Changes to a minibinder against a Shewanella DUF5062 family protein

The target was a DUF5062 family protein from an unclassified Shewanella.

Target sequence: MKKNKHDAQLFKTAIKIGLAYALKRGYSLPEIPLSDPQKAEIIYRLLVQDKLIIALPQDKEDGPQIKHRLVVWISKQLPPEHPLLN

Starting binder: SEELSEEEIEEIKRRLSKTFNLYFELAERSGGKQADFYARLFAASVLSAARKYKVSERDVAKILRRIYKELSPREKRFFRRSAFFLKEERRKQ

Here is the predicted structure of the unmutated complex.
């Protein structure tokens, strides 16, 4: 898949929107500090649990592939004219 | 009033049960290698919910007992691990 020049910003957006989604859908998330990779694992799993994305094969559930799956997911959530999609 | 209604207790239970399932699944998919990490995250989530909804320690215990009763043996093991970390975190305060 071609690299989007905004992939890093799309990833941070996926984390922000994913955490907001978690709150709205009744997840109680901790207030302790977590790294972006740790947040991504949690968001990825809750999206799979809620059937918003299809799970990766277990042997492919690594950091880079989780990040990519979240970037793809957020790209579909944003309006098509969003600056990060152009 | 000073006490949570039954409806409020069941709503908080529902939220924590959903969150418990999330961390349990993460721990299981790690092959158990991250079980302590996700158990600590559940403990932190319980404390965060208690503060956010102003839940007394008595009502937290009530909610956790209701969750525990519905769990499979494997889920109960993870829950007990989380409860250990919950007690540890309260002691640090």
């Amino acid at each position: 898949m071609k690299k989007n020049k905004h992939d890093a910003q799309l990833f941070k957006t996926a984390i922000k929107i994913g955490l907001a989604y978690a709150l709205k859908r009744g997840y109680s998330l901790p207030e302790i500090p977590l790294s972006d990779p740790q947040k991504a694992e949690i968001i990825y799993r809750l999206l799979v649990q809620d059937k918003l994305i299809i799970a990766l094969p277990q042997d492919k559930e690594d950091g880079p592939q989780i990040k990519h799956r979240l970037v793809v997911w957020i790209s579909k959530q944003l309006p098509p004219e969003h600056p990060l999609l152009n | 009033s000073e006490e949570l209604s039954e409806e409020e207790i069941e709503e908080i239970k529902r939220r924590l049960s959903k969150t418990f399932n999330l961390y349990f699944e993460l721990a299981e998919r790690s092959g158990g290698k991250q079980a302590d990490f996700y158990a600590r995250l559940f403990a932190a989530s319980v404390l965060s919910a208690a503060r956010k909804y102003k839940v007394s320690e008595r009502d937290v215990a009530k909610i956790l007992r209701r969750i525990y009763k519905e769990l499979s043996p494997r889920e109960k093991r993870f829950f007990r691990r989380s409860a250990f970390f919950l007690k540890e975190e309260r002691r640090k305060q």

Nothing was measured in a laboratory: all structures and outcomes were computed predictions.

The first variant applied L16E+F37K+Y38L+A44G to the starting binder, the initial template. Leu16 had grazed target Ser28, Phe37 lay against target Leu34 and Gln38, Tyr38 hydrogen-bonded to target Glu41, and Ala44 rested on target Pro30. The calculation strongly disfavored the set and found no reliable binding pose. Losing two aromatic rings and putting glycine in a helix could both have contributed.

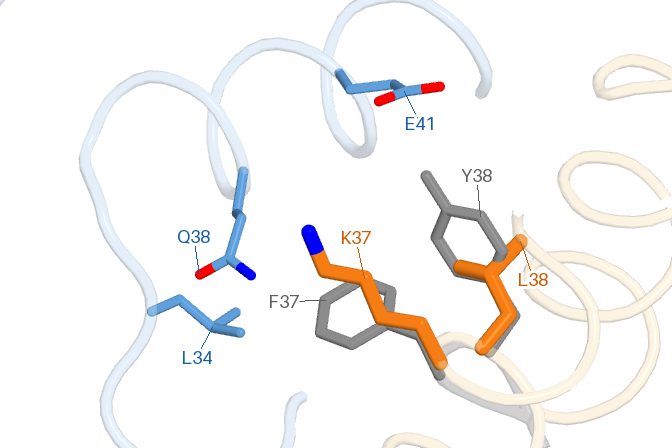
F37K and Y38L near target Leu34, Gln38 and Glu41, with old side chains gray, new ones orange and target residues blue. Here and below, any dashes link polar atoms that lie close in one sampled model; the text goes by what most predictions agree on, which may be fewer bonds.

S48A changed a serine in the binder's second helix that just reached target Leu29. Computed binding went up, and this became the template. Ala48 packed against target Glu31, while binder Lys18, Leu26 and Leu41 gained contacts with target Gln49, Glu41 and Pro30, respectively. Alanine, less polar and better suited to a helix, probably let the surfaces settle together.

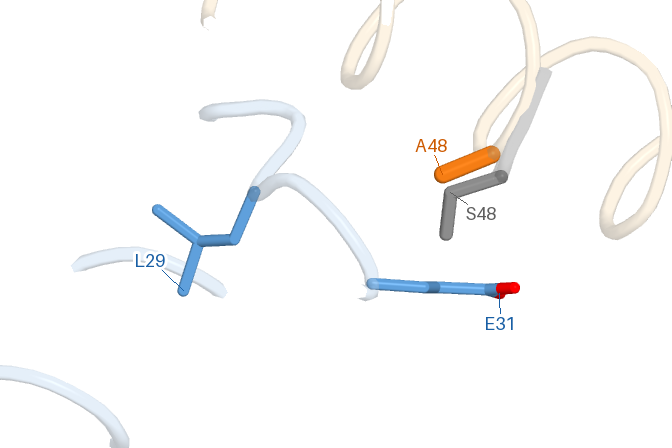
S48A with target Leu29 and Glu31.

R29K changed a first-helix arginine that formed a salt bridge with target Glu61 and lay against target Gln58 and the like-charged Arg45. The variant ranked worse. Lysine stayed beside Arg45 but lost both other partners, suggesting that arginine's reach and broad charged tip mattered more than charge alone.

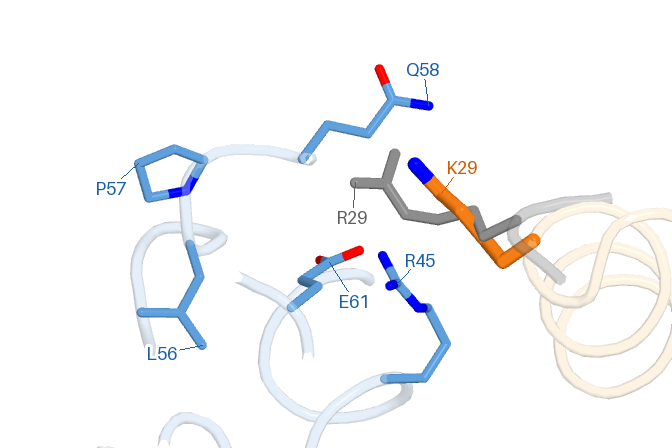
R29K with target Arg45, Gln58 and Glu61.

R51A replaced the binder's salt-bridge partner for target Glu31. It was disfavored by the calculation. Alanine made no lasting contact, and binder Tyr23, Arg29 and Ala48 lost their packing on target Ile42, Gln58 and Glu31, respectively. The charge pair may have steadied the wider interface.

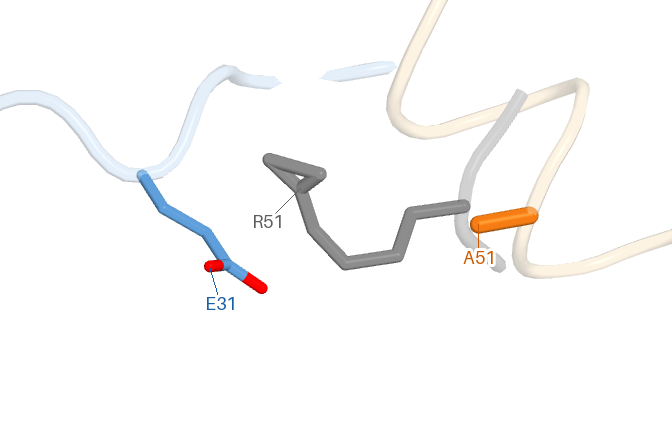
R51A with target Glu31.

L26Y changed a binder leucine nestled against Glu41, Ile42 and Arg45 on a target helix. Computed binding fell sharply, and no dependable pose emerged. The long, rigid tyrosine was probably too bulky for that spot.

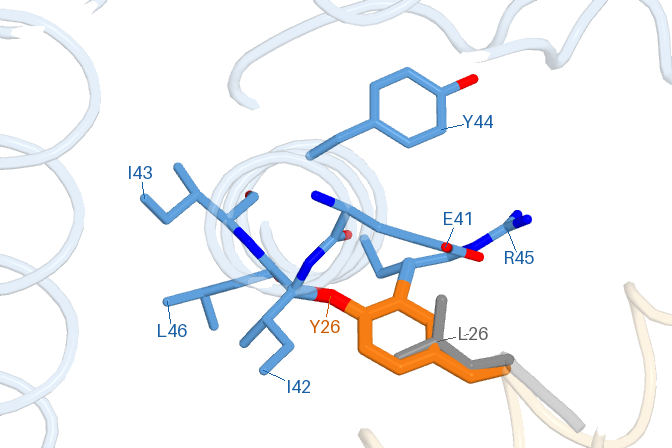
L26Y with target Glu41, Ile42 and Arg45.

Y23F removed the hydroxyl from a first-helix ring that leaned on target Ile42. The calculation favored it, and it was carried forward. Phe23 kept Ile42 and added target Pro30, although binder Thr19 stopped packing on target Ser28. A wholly nonpolar ring likely suited these two hydrophobic neighbors better.

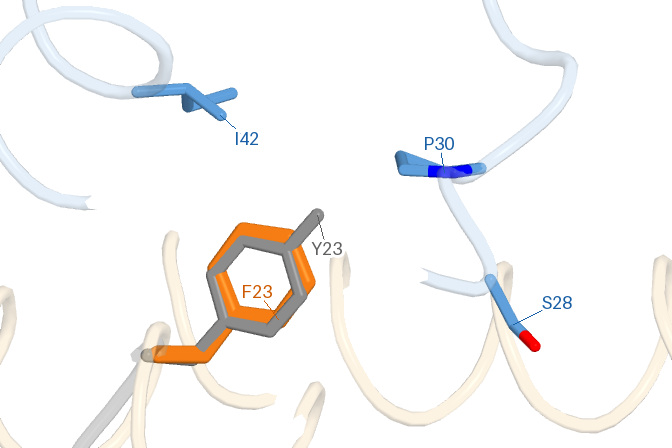
Y23F with target Ser28, Pro30 and Ile42.

S45T added a methyl to a binder serine that hydrogen-bonded to the backbone of target Ser28. It ranked far worse. Threonine traded that bond for packing on the target's Ser28, Leu29 and Pro30 loop, and binder Ala44 lost Pro30. Binder Thr19 regained its packing on target Ser28, and Tyr38 its bond to target Glu41, so the contacts alone did not explain the drop. The branched side chain may have fitted poorly between helix and loop.

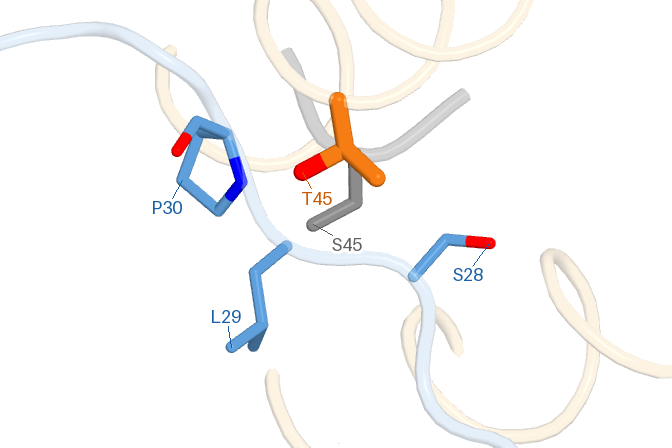
S45T with target Ser28, Leu29 and Pro30.

R29D reversed the charge of the binder arginine that bridged to target Glu61 and touched target Arg45 and Gln58. This was expected to hurt badly, and the model could not place the binder with confidence. Aspartate might have complemented Arg45, but it was short and carried the same charge as Glu61.

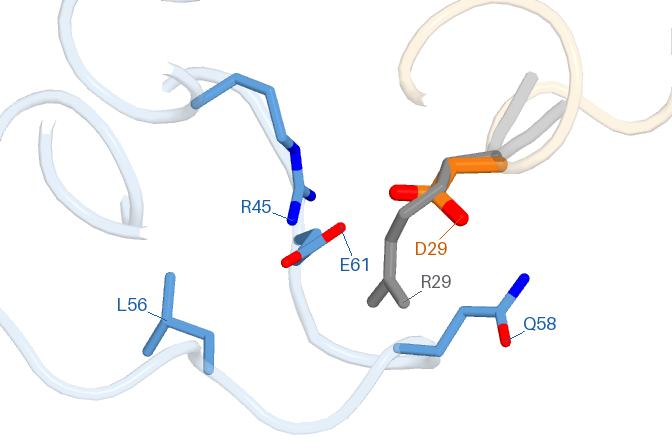
R29D, overlaid on the template's pose, with target Arg45, Gln58 and Glu61.

Q34R+F37Y+Y38F+S45A altered the binder's second helix. Gln34 had no regular partner, Phe37 rested on target Gln38, Tyr38 only brushed target Glu41, and Ser45 bonded to the target Ser28 backbone. The variant ranked better and became the template. Arg34 formed a salt bridge with Glu41, Tyr37 hydrogen-bonded to Gln38, and Phe38 packed on Glu41. Binder Thr19 again packed on Ser28, while binder Leu41 lost target Leu34. Ala45 touched the same three loop residues as threonine had, hinting that small size mattered more than the hydrogen bond. No single change could be credited.

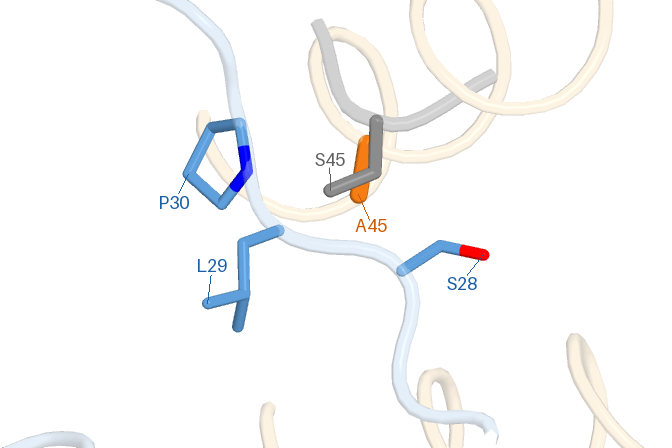
S45A with target Ser28, Leu29 and Pro30.

K18D+L22K+F23Y+L26H changed the binder's first helix. Lys18 had hydrogen bonds with target Arg25 and Gln49 and lay on target Tyr27. Leu22 packed on target Tyr27, Arg45 and Leu46, Phe23 on Pro30 and Ile42, and Leu26 on Glu41, Ile42 and Arg45. The set was heavily disfavored, with no trustworthy pose. Making this largely hydrophobic face polar was a plausible cause.

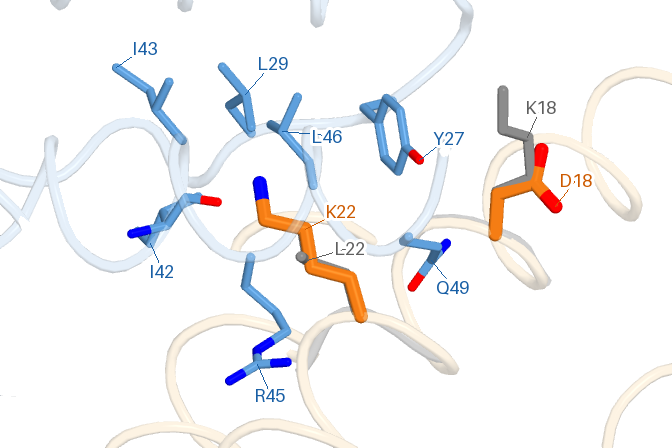
L22K and K18D, overlaid on the template's pose, with target Tyr27, Arg45, Leu46 and Gln49.

R51K swapped the binder arginine paired with target Glu31 for lysine. Computed binding was about the same, and the template stayed. Lysine preserved the salt bridge that alanine had lost, so either positive side chain seemed adequate here.

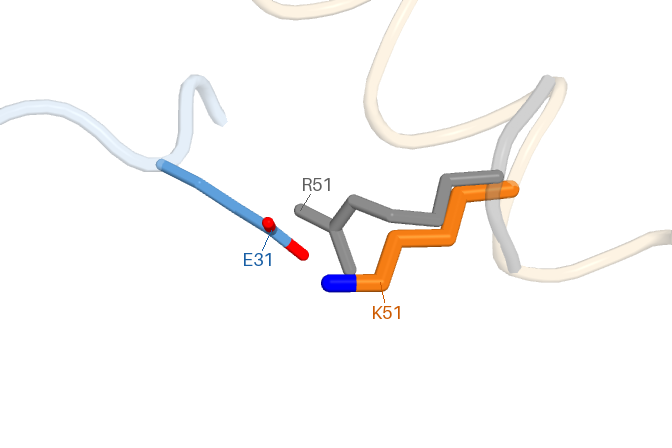
R51K with target Glu31.

N21D put a charge on a first-helix position that packed against target Gln49. It ranked about level with the template and was not kept. Aspartate scarcely reached Gln49, while binder Glu25 gained packing on target Arg45. The original contact probably contributed little.

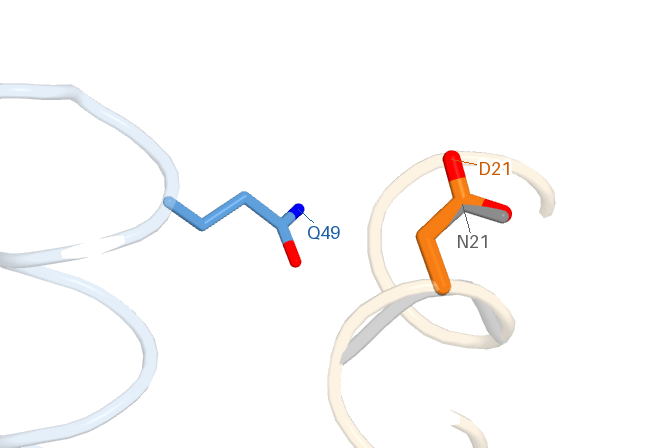
N21D with target Gln49.

K18H+R29F+A48R+A49Q spanned both contacting binder helices. Lys18 had engaged target Arg25, Tyr27 and Gln49, and Arg29 held target Glu61 and Gln58 and bonded to the target Leu56 backbone. Ala48 sat on target Glu31, and Ala49 skimmed target Ser28. Computed binding dropped steeply, leaving the pose uncertain. Losing Arg29 had hurt before, and larger residues at 48 and 49 may also have crowded the loop.

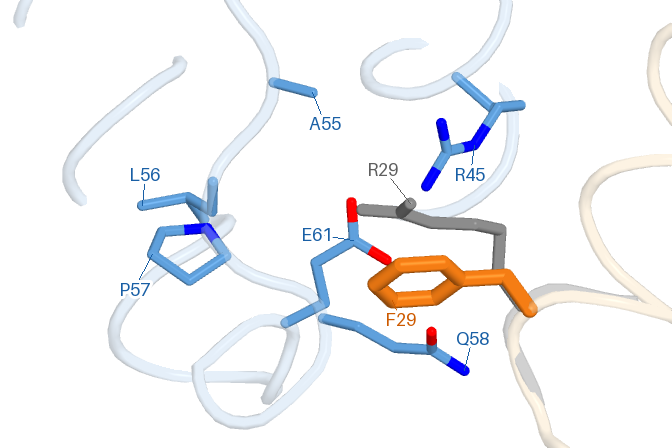
R29F, overlaid on the template's pose, with target Arg45, Leu56, Gln58 and Glu61.

R15E reversed the charge of a first-helix arginine that lay against target Gly26. The change was expected to hurt greatly, and no convincing pose was found. That modest contact did not explain so large an effect, though glutamate may have been unwelcome near the loop's backbone oxygens.

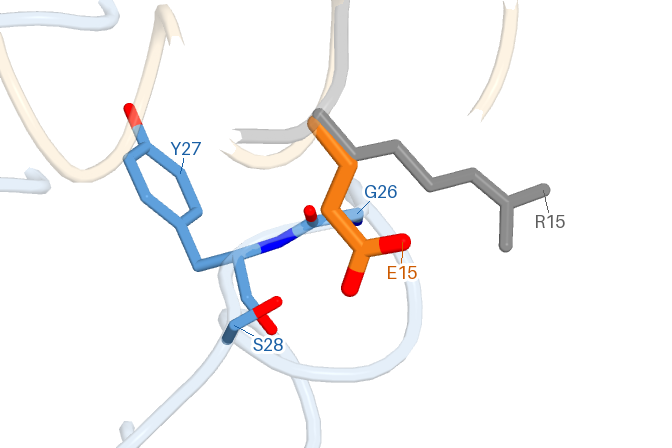
R15E, overlaid on the template's pose, with target Gly26, Tyr27 and Ser28.

R15F+K18N+L26F+L41N came next. Binder Arg15 had touched target Gly26, and Lys18 target Arg25, Tyr27 and Gln49. Leu26 sat against target Glu41, Ile42 and Arg45, and Leu41 covered target Pro30 and Ile32. The variant ranked far worse and had no well-defined pose. A ring at 26 recalled the tyrosine result, and asparagine at 41 removed a hydrophobic surface, but neither effect was isolated.

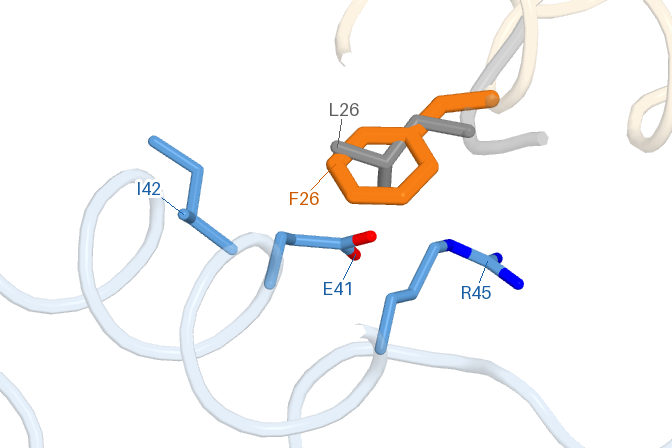
L26F with target Glu41, Ile42 and Arg45.

In E28R+R29K+R34H+A44R, the binder residues replaced were Glu28, in faint contact with target Gln58, Arg29 and Arg34, bridged to target Glu61 and Glu41, and Ala44, resting on target Pro30. The calculation strongly disfavored the set. Both salt bridges vanished, Arg28 found no steady partner, and Arg44 lay on target Ile32 instead of Pro30. Binder Phe38 also lost target Glu41, and Ala45 lost target Leu29. The broken charge pairs and added bulk at 44 probably shared the blame.

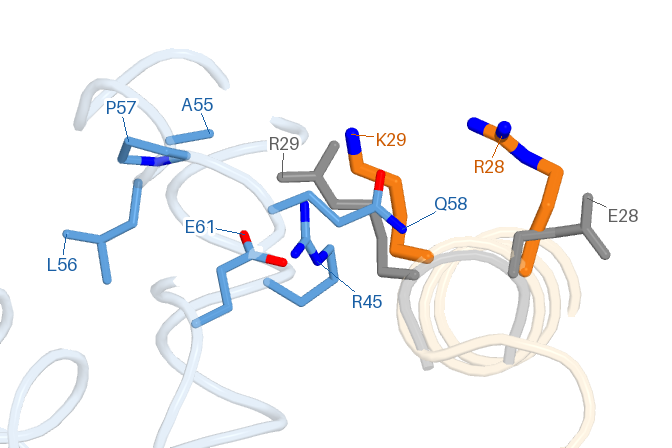
R29K and E28R with target Arg45, Gln58 and Glu61.

E25S shortened a first-helix glutamate that made only slight contact with target Arg45. Computed binding was essentially unchanged, and the template was retained. Serine packed against Arg45, suggesting that the negative charge had added little.

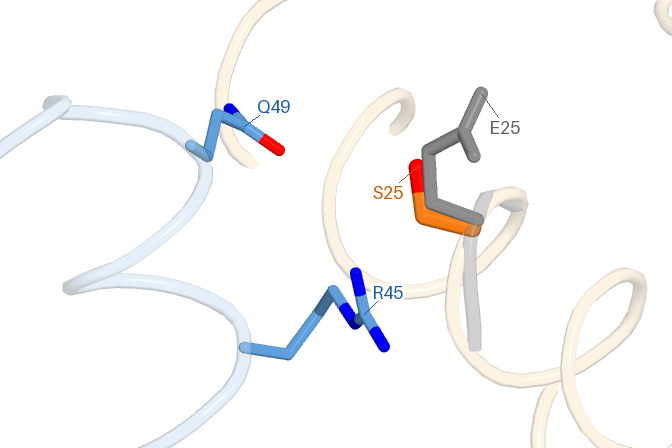
E25S with target Arg45 and Gln49.

R15T+T19E+R34G+R51N changed binder Arg15, which touched target Gly26, Thr19, which bonded to the target Ser28 backbone, and Arg34 and Arg51, which paired with target Glu41 and Glu31. Computed binding went far down, with no credible pose. Removing three positive charges and adding a negative one likely suited those glutamates poorly, though the individual effects were unresolved.

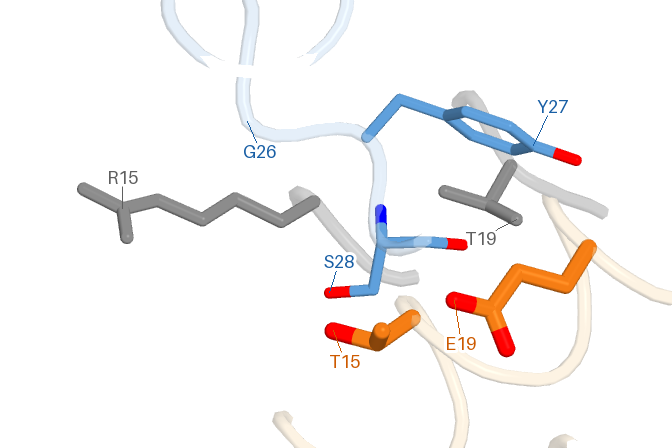
T19E and R15T, overlaid on the template's pose, with target Gly26, Tyr27 and Ser28.

The best design carried Y23F+Q34R+F37Y+Y38F+S45A+S48A. It ranked far better than the starting binder, and its interface was predicted with confidence.

Final binder: SEELSEEEIEEIKRRLSKTFNLFFELAERSGGKRADYFARLFAAAVLAAARKYKVSERDVAKILRRIYKELSPREKRFFRRSAFFLKEERRKQ

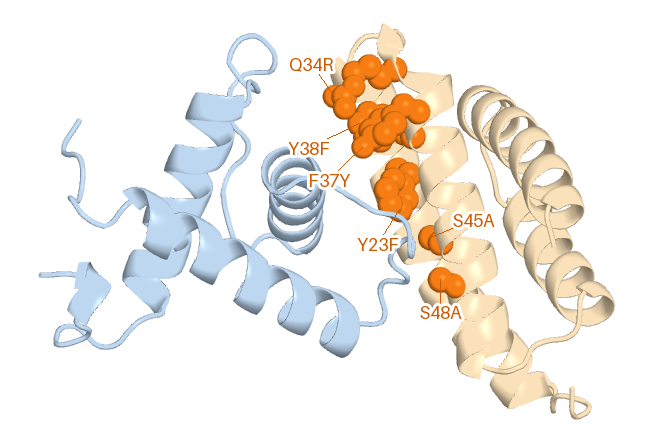
The whole final complex, with the target pale blue, the binder pale orange and side chains that differ from the start as orange spheres.

The predictions favored a hydrophobic center. Binder Leu22, Phe23 and Leu26 covered target Tyr27, Pro30, Ile42, Arg45 and Leu46, and Leu41 covered Pro30 and Ile32. Phenylalanine was preferred to tyrosine at 23, and leucine to tyrosine at 26. Along the target loop from Ser28 to Glu31, they favored small side chains, with alanine at binder positions 44, 45 and 48, although only Ala48 was shown to help by itself.

Around that center, the calculation favored positive residues facing target glutamates: arginine specifically at 29 for Glu61, and arginine or lysine at 51 for Glu31. Arg34 for Glu41, Tyr37 for Gln38 and Phe38 were supported only as part of a group. Arg15 appeared worth keeping, and Lys18 and Thr19 supplied backbone hydrogen bonds but were never changed alone. Positions 21 and 25 tolerated the substitutions tried. The predictions argued against bulk at 26, threonine at 45, negative charge at 15 or 29 and losing the charge at 51, and, less directly, against polar residues in the hydrophobic center.